Stepwise mutation of a nanobody against a bacterial DNA-deoxyinosine glycosylase

The target was a bacterial DNA-deoxyinosine glycosylase: MSNLKLAFPPIVNKNSRILILGTMPGEKSLKLQQYYGHAGNHFWKIIFTLFDQPFSKDYEIRKQLLLDNGIALWDVLKTCECKGSSDNNILNEEANDFQLFYNSYPEIKTVFFGSQKAEAFYSRYVLKSPNKSYYTLPSPSSANTWKTFEQKLADWKLIKHS

The starting nanobody, numbered sequentially along its chain, was: EVQLQESGGGLVQAGGSLRLSCAASGRITSDLIMGWFRQAPGKEREFVAEITWSGNSKYYADSVKGRFTISRDNAKNTVYLQMNSLKPEDTAVYYCAARDIFRDGASYWGQGTQVTVSS

Predicted starting complex, target first:
């Protein structure tokens, strides 16, 4: 029997100008109720390094760091039936309502997919707007073995120039 | 499984250009990230470039930025590496690589093609 998964609300405020999108929370993130909760994922270390802040595991500090730098964080999928901890087993997916979201946060002009999988699901369900810029970043997951932390960090610097 | 076959390597003088091709076959999906790595004699294999399936994002090692361009033709399942302003330090075996975003960390490799840049 597959597990029904529900994604998190976005981290966002009226000043957000950049949106970073994952696919769907992994099992560790769901257990913790925190974006990128798995210790092996480089996401938070990348963010703290990019903005020159001491690394913190405190989720409220993590959220505030994103918001202070104009960064919204969300996932493409609202719900899915998933087997295991891998995005390889996503079934019966439903995407979030991005038209409503962008209407609520009109300062968001740049969208970064945190992986090609996130882009693939987004493109399946959401028309890209000519008024927004879209980029696909290398996955921060430790499963992305093509690049070291430093190389992922170099690619992710793009979010600072948007 | 995915099979990758590189071509286009050879000997070229410094300042010259080469275009490498990588034909992909087998179980090709729209979820493959494609890229190039290289390995010089006595050195570890290093990342050169990668491109998303859509072509909307391309990433390069610092040592090749501005000189190398990655591109893909999804109708032909082929990835290209245009190498301009070649230097002797670009001499290496160049490997085409693919990573399946649905198989955690799974990577596929070609057999490599030799590029030699002479002064």
């Amino acid at each position: 029997m597959s597990n029904l998964k529900l994604a998190f609300p976005p981290i966002v405020n009226k000043n957000s100008r950049i949106l970073i999108l994952g696919t769907m929370p992994g099992e560790k993130s769901l257990k913790l109720q925190q974006y990128y909760g798995h210790a092996g994922n480089h996401f938070w270390k990348i963010i703290f390094t990019l903005f020159d802040q001491p690394f913190s595991k405190d989720y409220e500090i993590r959220k505030q760091l994103l918001l202070d730098n104009g960064i919204a964080l969300w996932d493409v999928l609202k719900t899915c039936e998933c087997k295991g901890s891998s995005d390889n087993n996503i079934l019966n997916e439903e995407a979030n309502d991005f038209q409503l979201f962008y209407n609520s946060y009109p300062e968001i002009k740049t969208v970064f997919f945190g992986s090609q999988k996130a882009e693939a699901f987004y493109s399946r369900y959401v028309l890209k707007s000519p008024n927004k810029s879209y980029y696909t970043l290398p996955s921060p997951s430790s499963a992305n073995t093509w690049k070291t932390f430093e190389q992922k960090l170099a690619d992710w610097k793009l979010i600072k120039h948007s | 499984e995915v099979q990758l076959q590189e071509s286009g390597g050879g000997l070229v003088q410094a300042g010259g250009s080469l275009r490498l091709s990588c034909a992909a076959s087998g179980r090709i999906t729209s979820d493959l990230i494609m890229g190039w790595f290289r390995q010089a004699p006595g050195k570890e294999r290093e990342f050169v470039a990668e491109i998303t399936w859509s072509g909307n994002s391309k990433y390069y090692a610092d040592s090749v930025k501005g000189r190398f361009t990655i591109s893909r033709d999804n109708a032909k399942n082929t990835v290209y590496l245009q190498m301009n302003s070649l230097k002797p330090e670009d001499t290496a075996v160049y490997y085409c690589a693919a990573r399946d975003i649905f198989r955690d960390g799974a990577s596929y490799w070609g057999q490599g093609t030799q590029v030699t840049v002479s002064s």

All structures and binding effects described here were predicted by computation, and none is an experimental finding.

In step 1, introducing Ser57Asn+Ile101Leu+Asp104Glu into the binder was predicted to impair binding severely. Ser57 in CDR2 had hydrogen-bonded to the backbone of target Thr136. In CDR3, Ile101 had rested against target Gln116 and Lys117, while Asp104 only grazed the surface. The variant could not be placed reliably, so no new contacts explained the loss, and it was discarded.

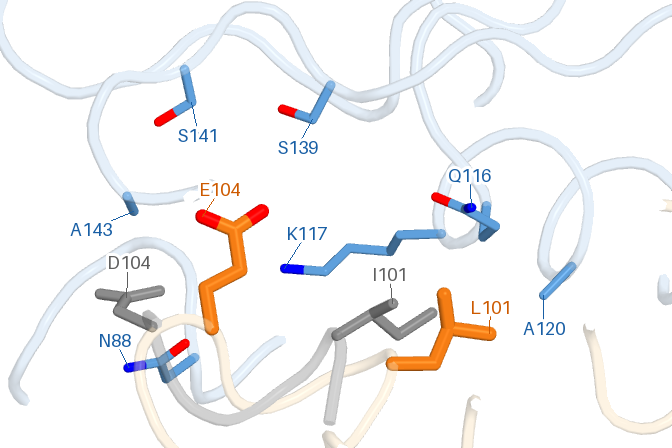
Ile101Leu and Asp104Glu, with old side chains in gray and new ones in orange, near target Asn88, Gln116, Lys117 and Ala143 in blue. These views use one predicted model apiece and draw its polar contacts as dashes; only those that persist from model to model count as bonds in the text.

In step 2, Gly35Asp+Asn56Ile+Arg99Gly greatly weakened predicted affinity. Binder Asn56 had hydrogen-bonded to target Glu119, and binder Arg99 had bonded to target Asn144 while lying against Trp146. No dependable pose emerged. Neither replacement side chain could make those bonds, and Asp35 in CDR1 may have put an unfavorable charge beside target Trp146.

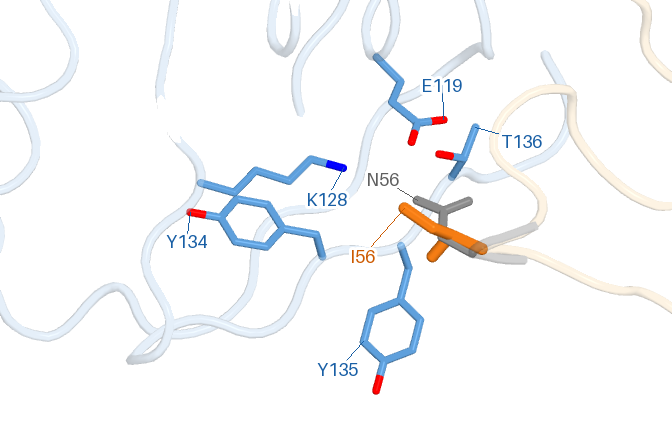
Asn56Ile, laid onto the earlier design's pose, near target Glu119, Lys128 and Thr136.

With Leu32Phe+Ser57Tyr+Phe102Trp in step 3, predicted binding went down. Binder Leu32 had bonded through its backbone to target Gln116, Ser57 had engaged target Thr136, and Phe102 had lain against target Asn88 and Lys117. Every replacement added bulk, so crowding was plausible, although the modelled complex was too uncertain to show it.

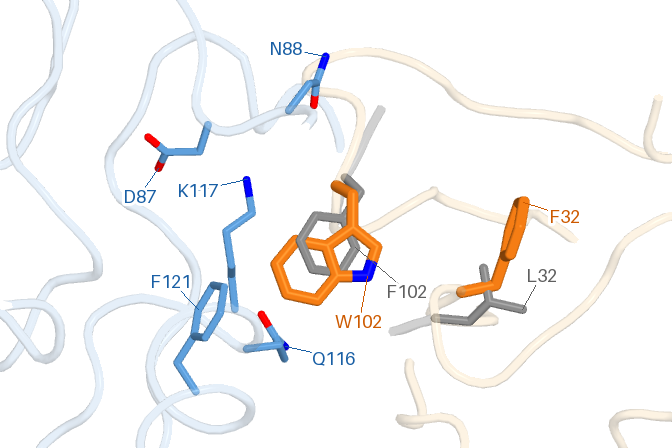
Phe102Trp and Leu32Phe near target Asn88, Gln116, Lys117 and Phe121.

In step 4, the Ser54Asp+Asn56Ile+Ile101Lys change decreased the binder's computed affinity. Ser54 and Asn56 in CDR2 had both hydrogen-bonded to target Glu119. Without a reliable pose, charge repulsion could only be inferred: Asp54 would face the acidic target Glu119, and Lys101 the basic target Lys117. The starting nanobody remained the best design so far.

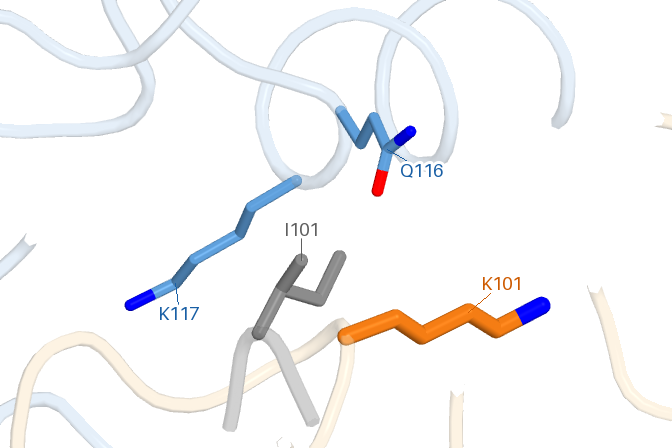
Ile101Lys beside target Gln116 and Lys117.

Once Arg99Lys+Asp104Glu+Gly105Arg was made in step 5, the binder was expected to grip the target far more tightly. In CDR3, Lys99 preserved the hydrogen bond to target Asn144 and the contact with Trp146, while Glu104 and Arg105 only brushed the target loop around Ala143. Elsewhere, binder Trp53 gained contact with target Ala120, and binder Glu50 no longer sat near target Asp155, though it also lost packing against Lys147. Less repulsion between the acidic side chains may have helped, but no single mutation could be credited. All three were carried forward.

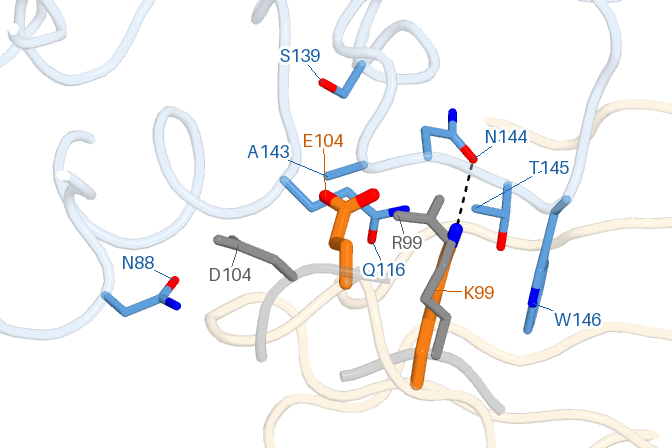
Arg99Lys and Asp104Glu near target Ala143, Asn144, Thr145 and Trp146.

When introduced into this binder in step 6, Ser57Asn+Tyr59Phe+Ile101Leu impaired predicted binding. Asn57 still hydrogen-bonded to target Thr136. Phe59, lacking a hydroxyl, gave up its bond to that residue's backbone and lay against target Thr136, Leu137, Pro138 and Lys147, while Leu101 reached target Lys117 as well as Gln116. Hydrogen bonds from binder Asn56 to target Glu119 and from binder Lys99 to target Asn144 disappeared, possibly outweighing the added packing.

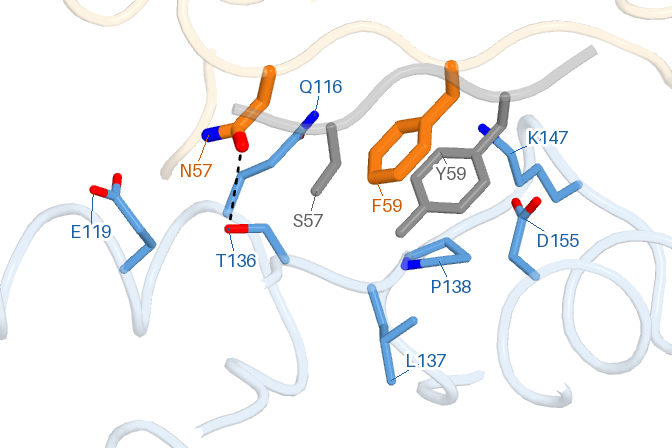
Tyr59Phe and Ser57Asn near target Thr136, Leu137, Pro138 and Lys147.

In step 7, Asn56Ser+Tyr59Phe+Ile101Leu improved predicted affinity. The smaller Ser56 kept a hydrogen bond to target Glu119, Phe59 settled against target Leu137, Pro138, Lys147 and Asp155, and Leu101 met target Ala120 in addition to Gln116. Binder Glu50 gained a hydrogen bond to target Gln116, and binder Phe102 reached target Ala120. Because step 6 shared Tyr59Phe+Ile101Leu, the difference pointed to a preference for serine over asparagine at binder position 56, 57 or both. This became the best design so far.

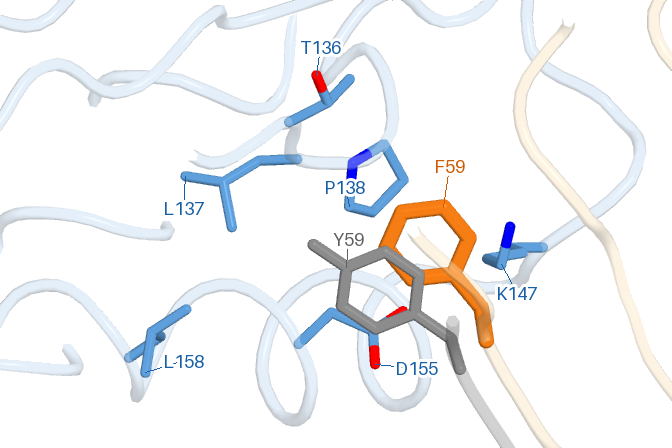
Tyr59Phe near target Leu137, Pro138, Lys147 and Asp155.

With Phe59Tyr+Lys99Arg+Ser107Asp in step 8, modelled binding fell sharply. No trustworthy pose was obtained. Tyr59 and Arg99 had both been accommodated in the starting binder, whereas Asp107 was new and replaced a serine that hydrogen-bonded to target Trp146. A carboxylate beside that ring may have been costly, but its effect could not be separated from the reversions.

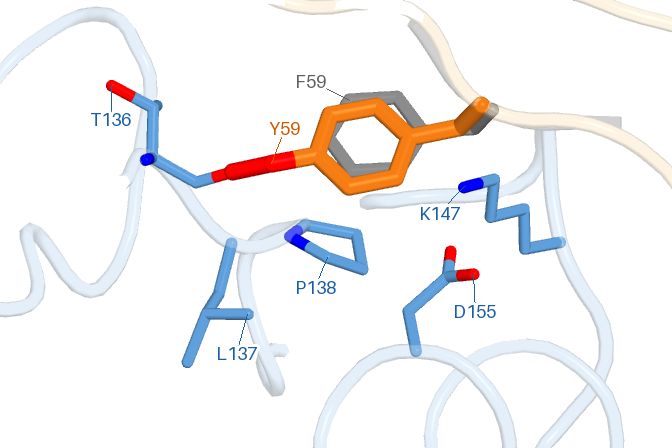
Phe59Tyr near target Thr136, Pro138, Lys147 and Asp155.

In step 9, the Gly35Gln+Ser57Gly+Leu101Ser change markedly decreased predicted affinity. The variant's placement was uncertain, leaving only the earlier contacts as a guide. Gln35 may have crowded target Trp146, Gly57 had no hydroxyl to offer the backbone of target Thr136, and Ser101 was probably too small and polar to replace leucine against target Gln116 and Ala120.

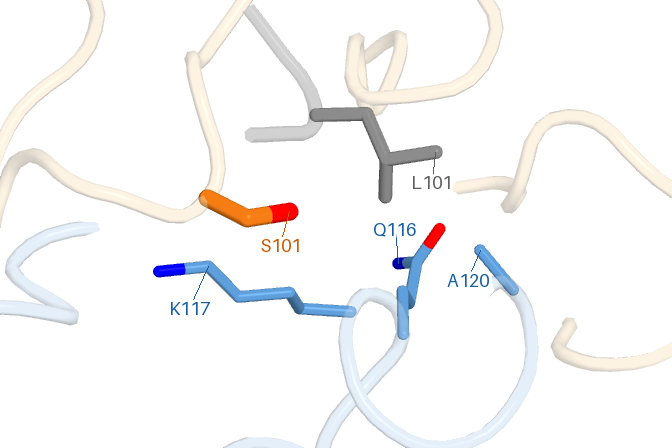
Leu101Ser, laid onto the earlier design's pose, near target Gln116, Lys117 and Ala120.

Once Ser56Gly+Phe59Tyr+Leu101Ile was made in step 10, the binder was expected to hold the target far more loosely than the best design so far. Gly56 lost the hydrogen bond to target Glu119. Tyr59 regained its bond to the backbone of target Thr136 but lacked the packing of phenylalanine, and Ile101 kept target Gln116 while losing Ala120. Binder Thr52 and Trp53 also lost their contacts with target Thr136 and Gln116, respectively, suggesting a general loosening of CDR2.

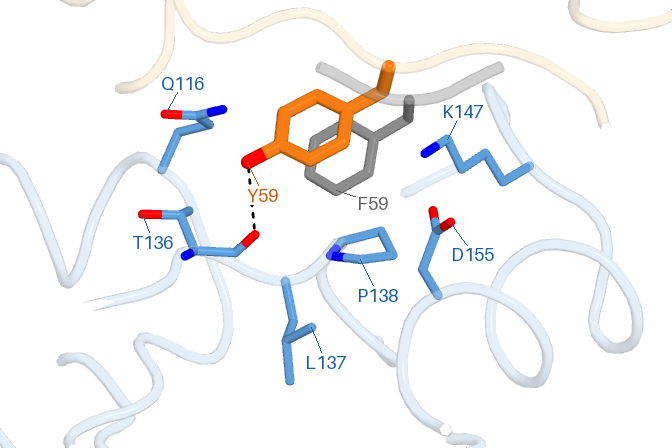
Phe59Tyr near target Gln116, Thr136, Leu137 and Pro138.

Introduced in step 11, Ile33Thr+Ser56Asn+Ser57Thr was predicted to impair binding. Thr33 in CDR1 gained a hydrogen bond to target Gln116 but lost the contact that isoleucine had made with target Trp146. Asn56 merely skimmed target Glu119, and Thr57 touched target Thr136 without bonding to its backbone. The new polar contact apparently did not repay these losses. Asn56 had bonded to target Glu119 in earlier designs, so its fit seemed to depend on its neighbors.

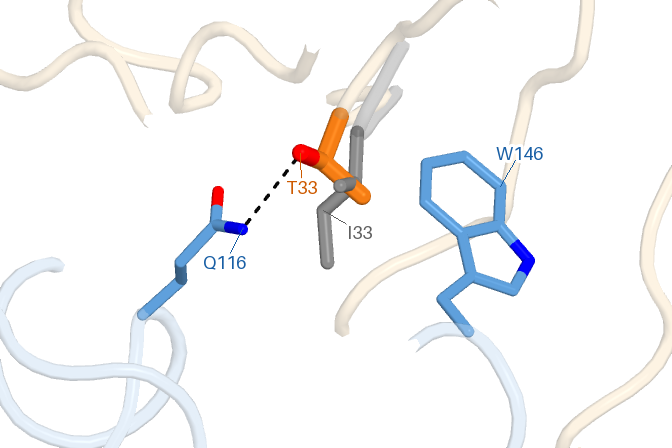
Ile33Thr near target Gln116 and Trp146.

In step 12, Ala97Thr+Lys99Arg+Phe102Leu substantially weakened computed affinity. Binder Ala97 and Lys99 had both lain against target Trp146, and binder Phe102 against target Lys117, Ala120 and Phe121. The new contacts could not be modelled with confidence. A branched threonine may have crowded the tryptophan, and leucine may have covered the target helix less well than an aromatic ring.

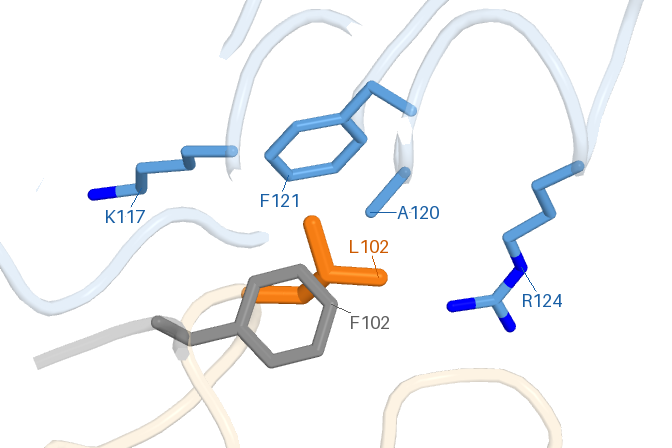
Phe102Leu near target Lys117, Ala120, Phe121 and Arg124.

With Leu101Tyr+Arg105Tyr+Ser107Asn in step 13, predicted binding dropped steeply. Tyr101 lay against target Gln116 and Lys117, Tyr105 gained packing against target Ala143, and Asn107 retained the hydrogen bond to target Trp146. Binder positions 101 and 102 both lost contact with target Ala120, but the contacts otherwise did little to explain so large a decline.

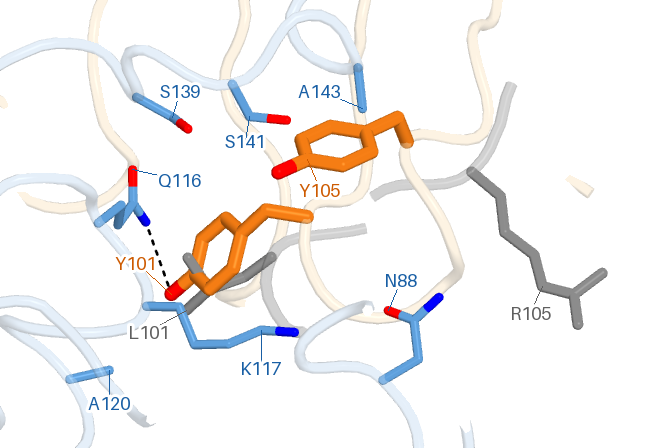
Leu101Tyr and Arg105Tyr near target Gln116, Lys117, Ala120 and Ala143.

In step 14, the Ser54Thr+Leu101Phe+Phe102Tyr change greatly decreased modelled affinity. Thr54 lost the hydrogen bond to target Glu119. Phe101 covered target Gln116, Lys117 and Ala120, while Tyr102 kept target Lys117 and Phe121 and bonded through its backbone to Asn88. However, binder Glu50 and Trp53 lost their hydrogen bonds to target Gln116, perhaps because the larger ring at position 101 disturbed that region. The step 7 variant remained the best design so far.

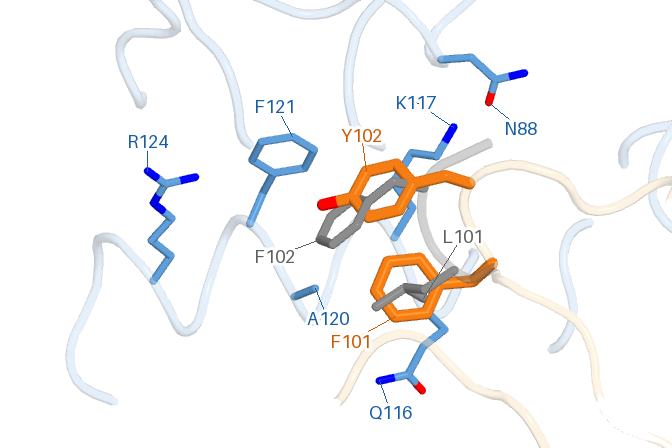
Phe102Tyr and Leu101Phe near target Asn88, Gln116, Lys117, Ala120 and Phe121.

Once Thr52Asn+Arg103Asn+Ala106Gln was made in step 15, the binder was expected to grip the target more tightly. The mutated residues did not themselves explain this: Asn52 gave up packing against target Gln116 and Thr136, Asn103 lost a hydrogen bond to target Asn89, and position 106 still made no lasting contact. Binder Trp53 also lost contacts, but binder Ser57 gained a hydrogen bond to target Gln116 and packing against Thr136, and framework Lys65 formed a salt bridge with target Asp155. The benefit may therefore have come from a shift in how the binder sat. All three mutations were kept.

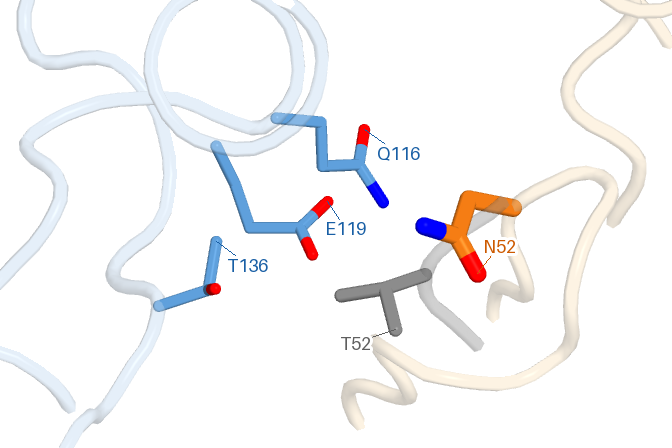
Thr52Asn near target Gln116, Glu119 and Thr136.

The best design overall combined steps 5, 7 and 15 and was predicted, with a confidently modelled interface, to bind far better than the starting nanobody: EVQLQESGGGLVQAGGSLRLSCAASGRITSDLIMGWFRQAPGKEREFVAEINWSGSSKFYADSVKGRFTISRDNAKNTVYLQMNSLKPEDTAVYYCAAKDLFNERQSYWGQGTQVTVSS

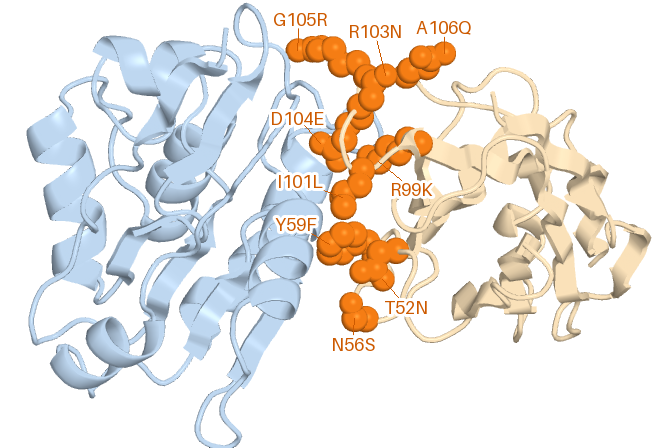
The whole final complex, with the target in pale blue, the binder in pale orange and side chains that differ from the start as orange spheres.

Taken together, the predictions favored a binder that surrounded target Trp146 with nonpolar side chains at Ile33, Phe37, Phe47 and Ala97, supported by Glu50 and Lys99 and by a hydrogen bond from the small, neutral Ser107. They favored hydrophobic packing elsewhere too, with Phe59 against target Thr136 to Pro138, and Leu101 and Phe102 on the target helix bearing Gln116, Lys117 and Phe121. Small hydroxyl side chains suited CDR2, where Ser56 bonded to target Glu119 and Ser57 to target Gln116. Charged binder residues completed the interface, Glu50 pairing with target Lys147, Lys65 with target Asp155, and Lys99 hydrogen-bonding to target Asn144.

Because mutations were always made in groups, the features to avoid were less certain. The predictions disfavored combinations that placed like charges near target Glu119 or Lys117, removed hydrogen-bonding side chains at binder positions 56 and 57, enlarged binder positions 35, 97 or 107 beside target Trp146, or put a charged, small polar or aromatic residue at binder position 101.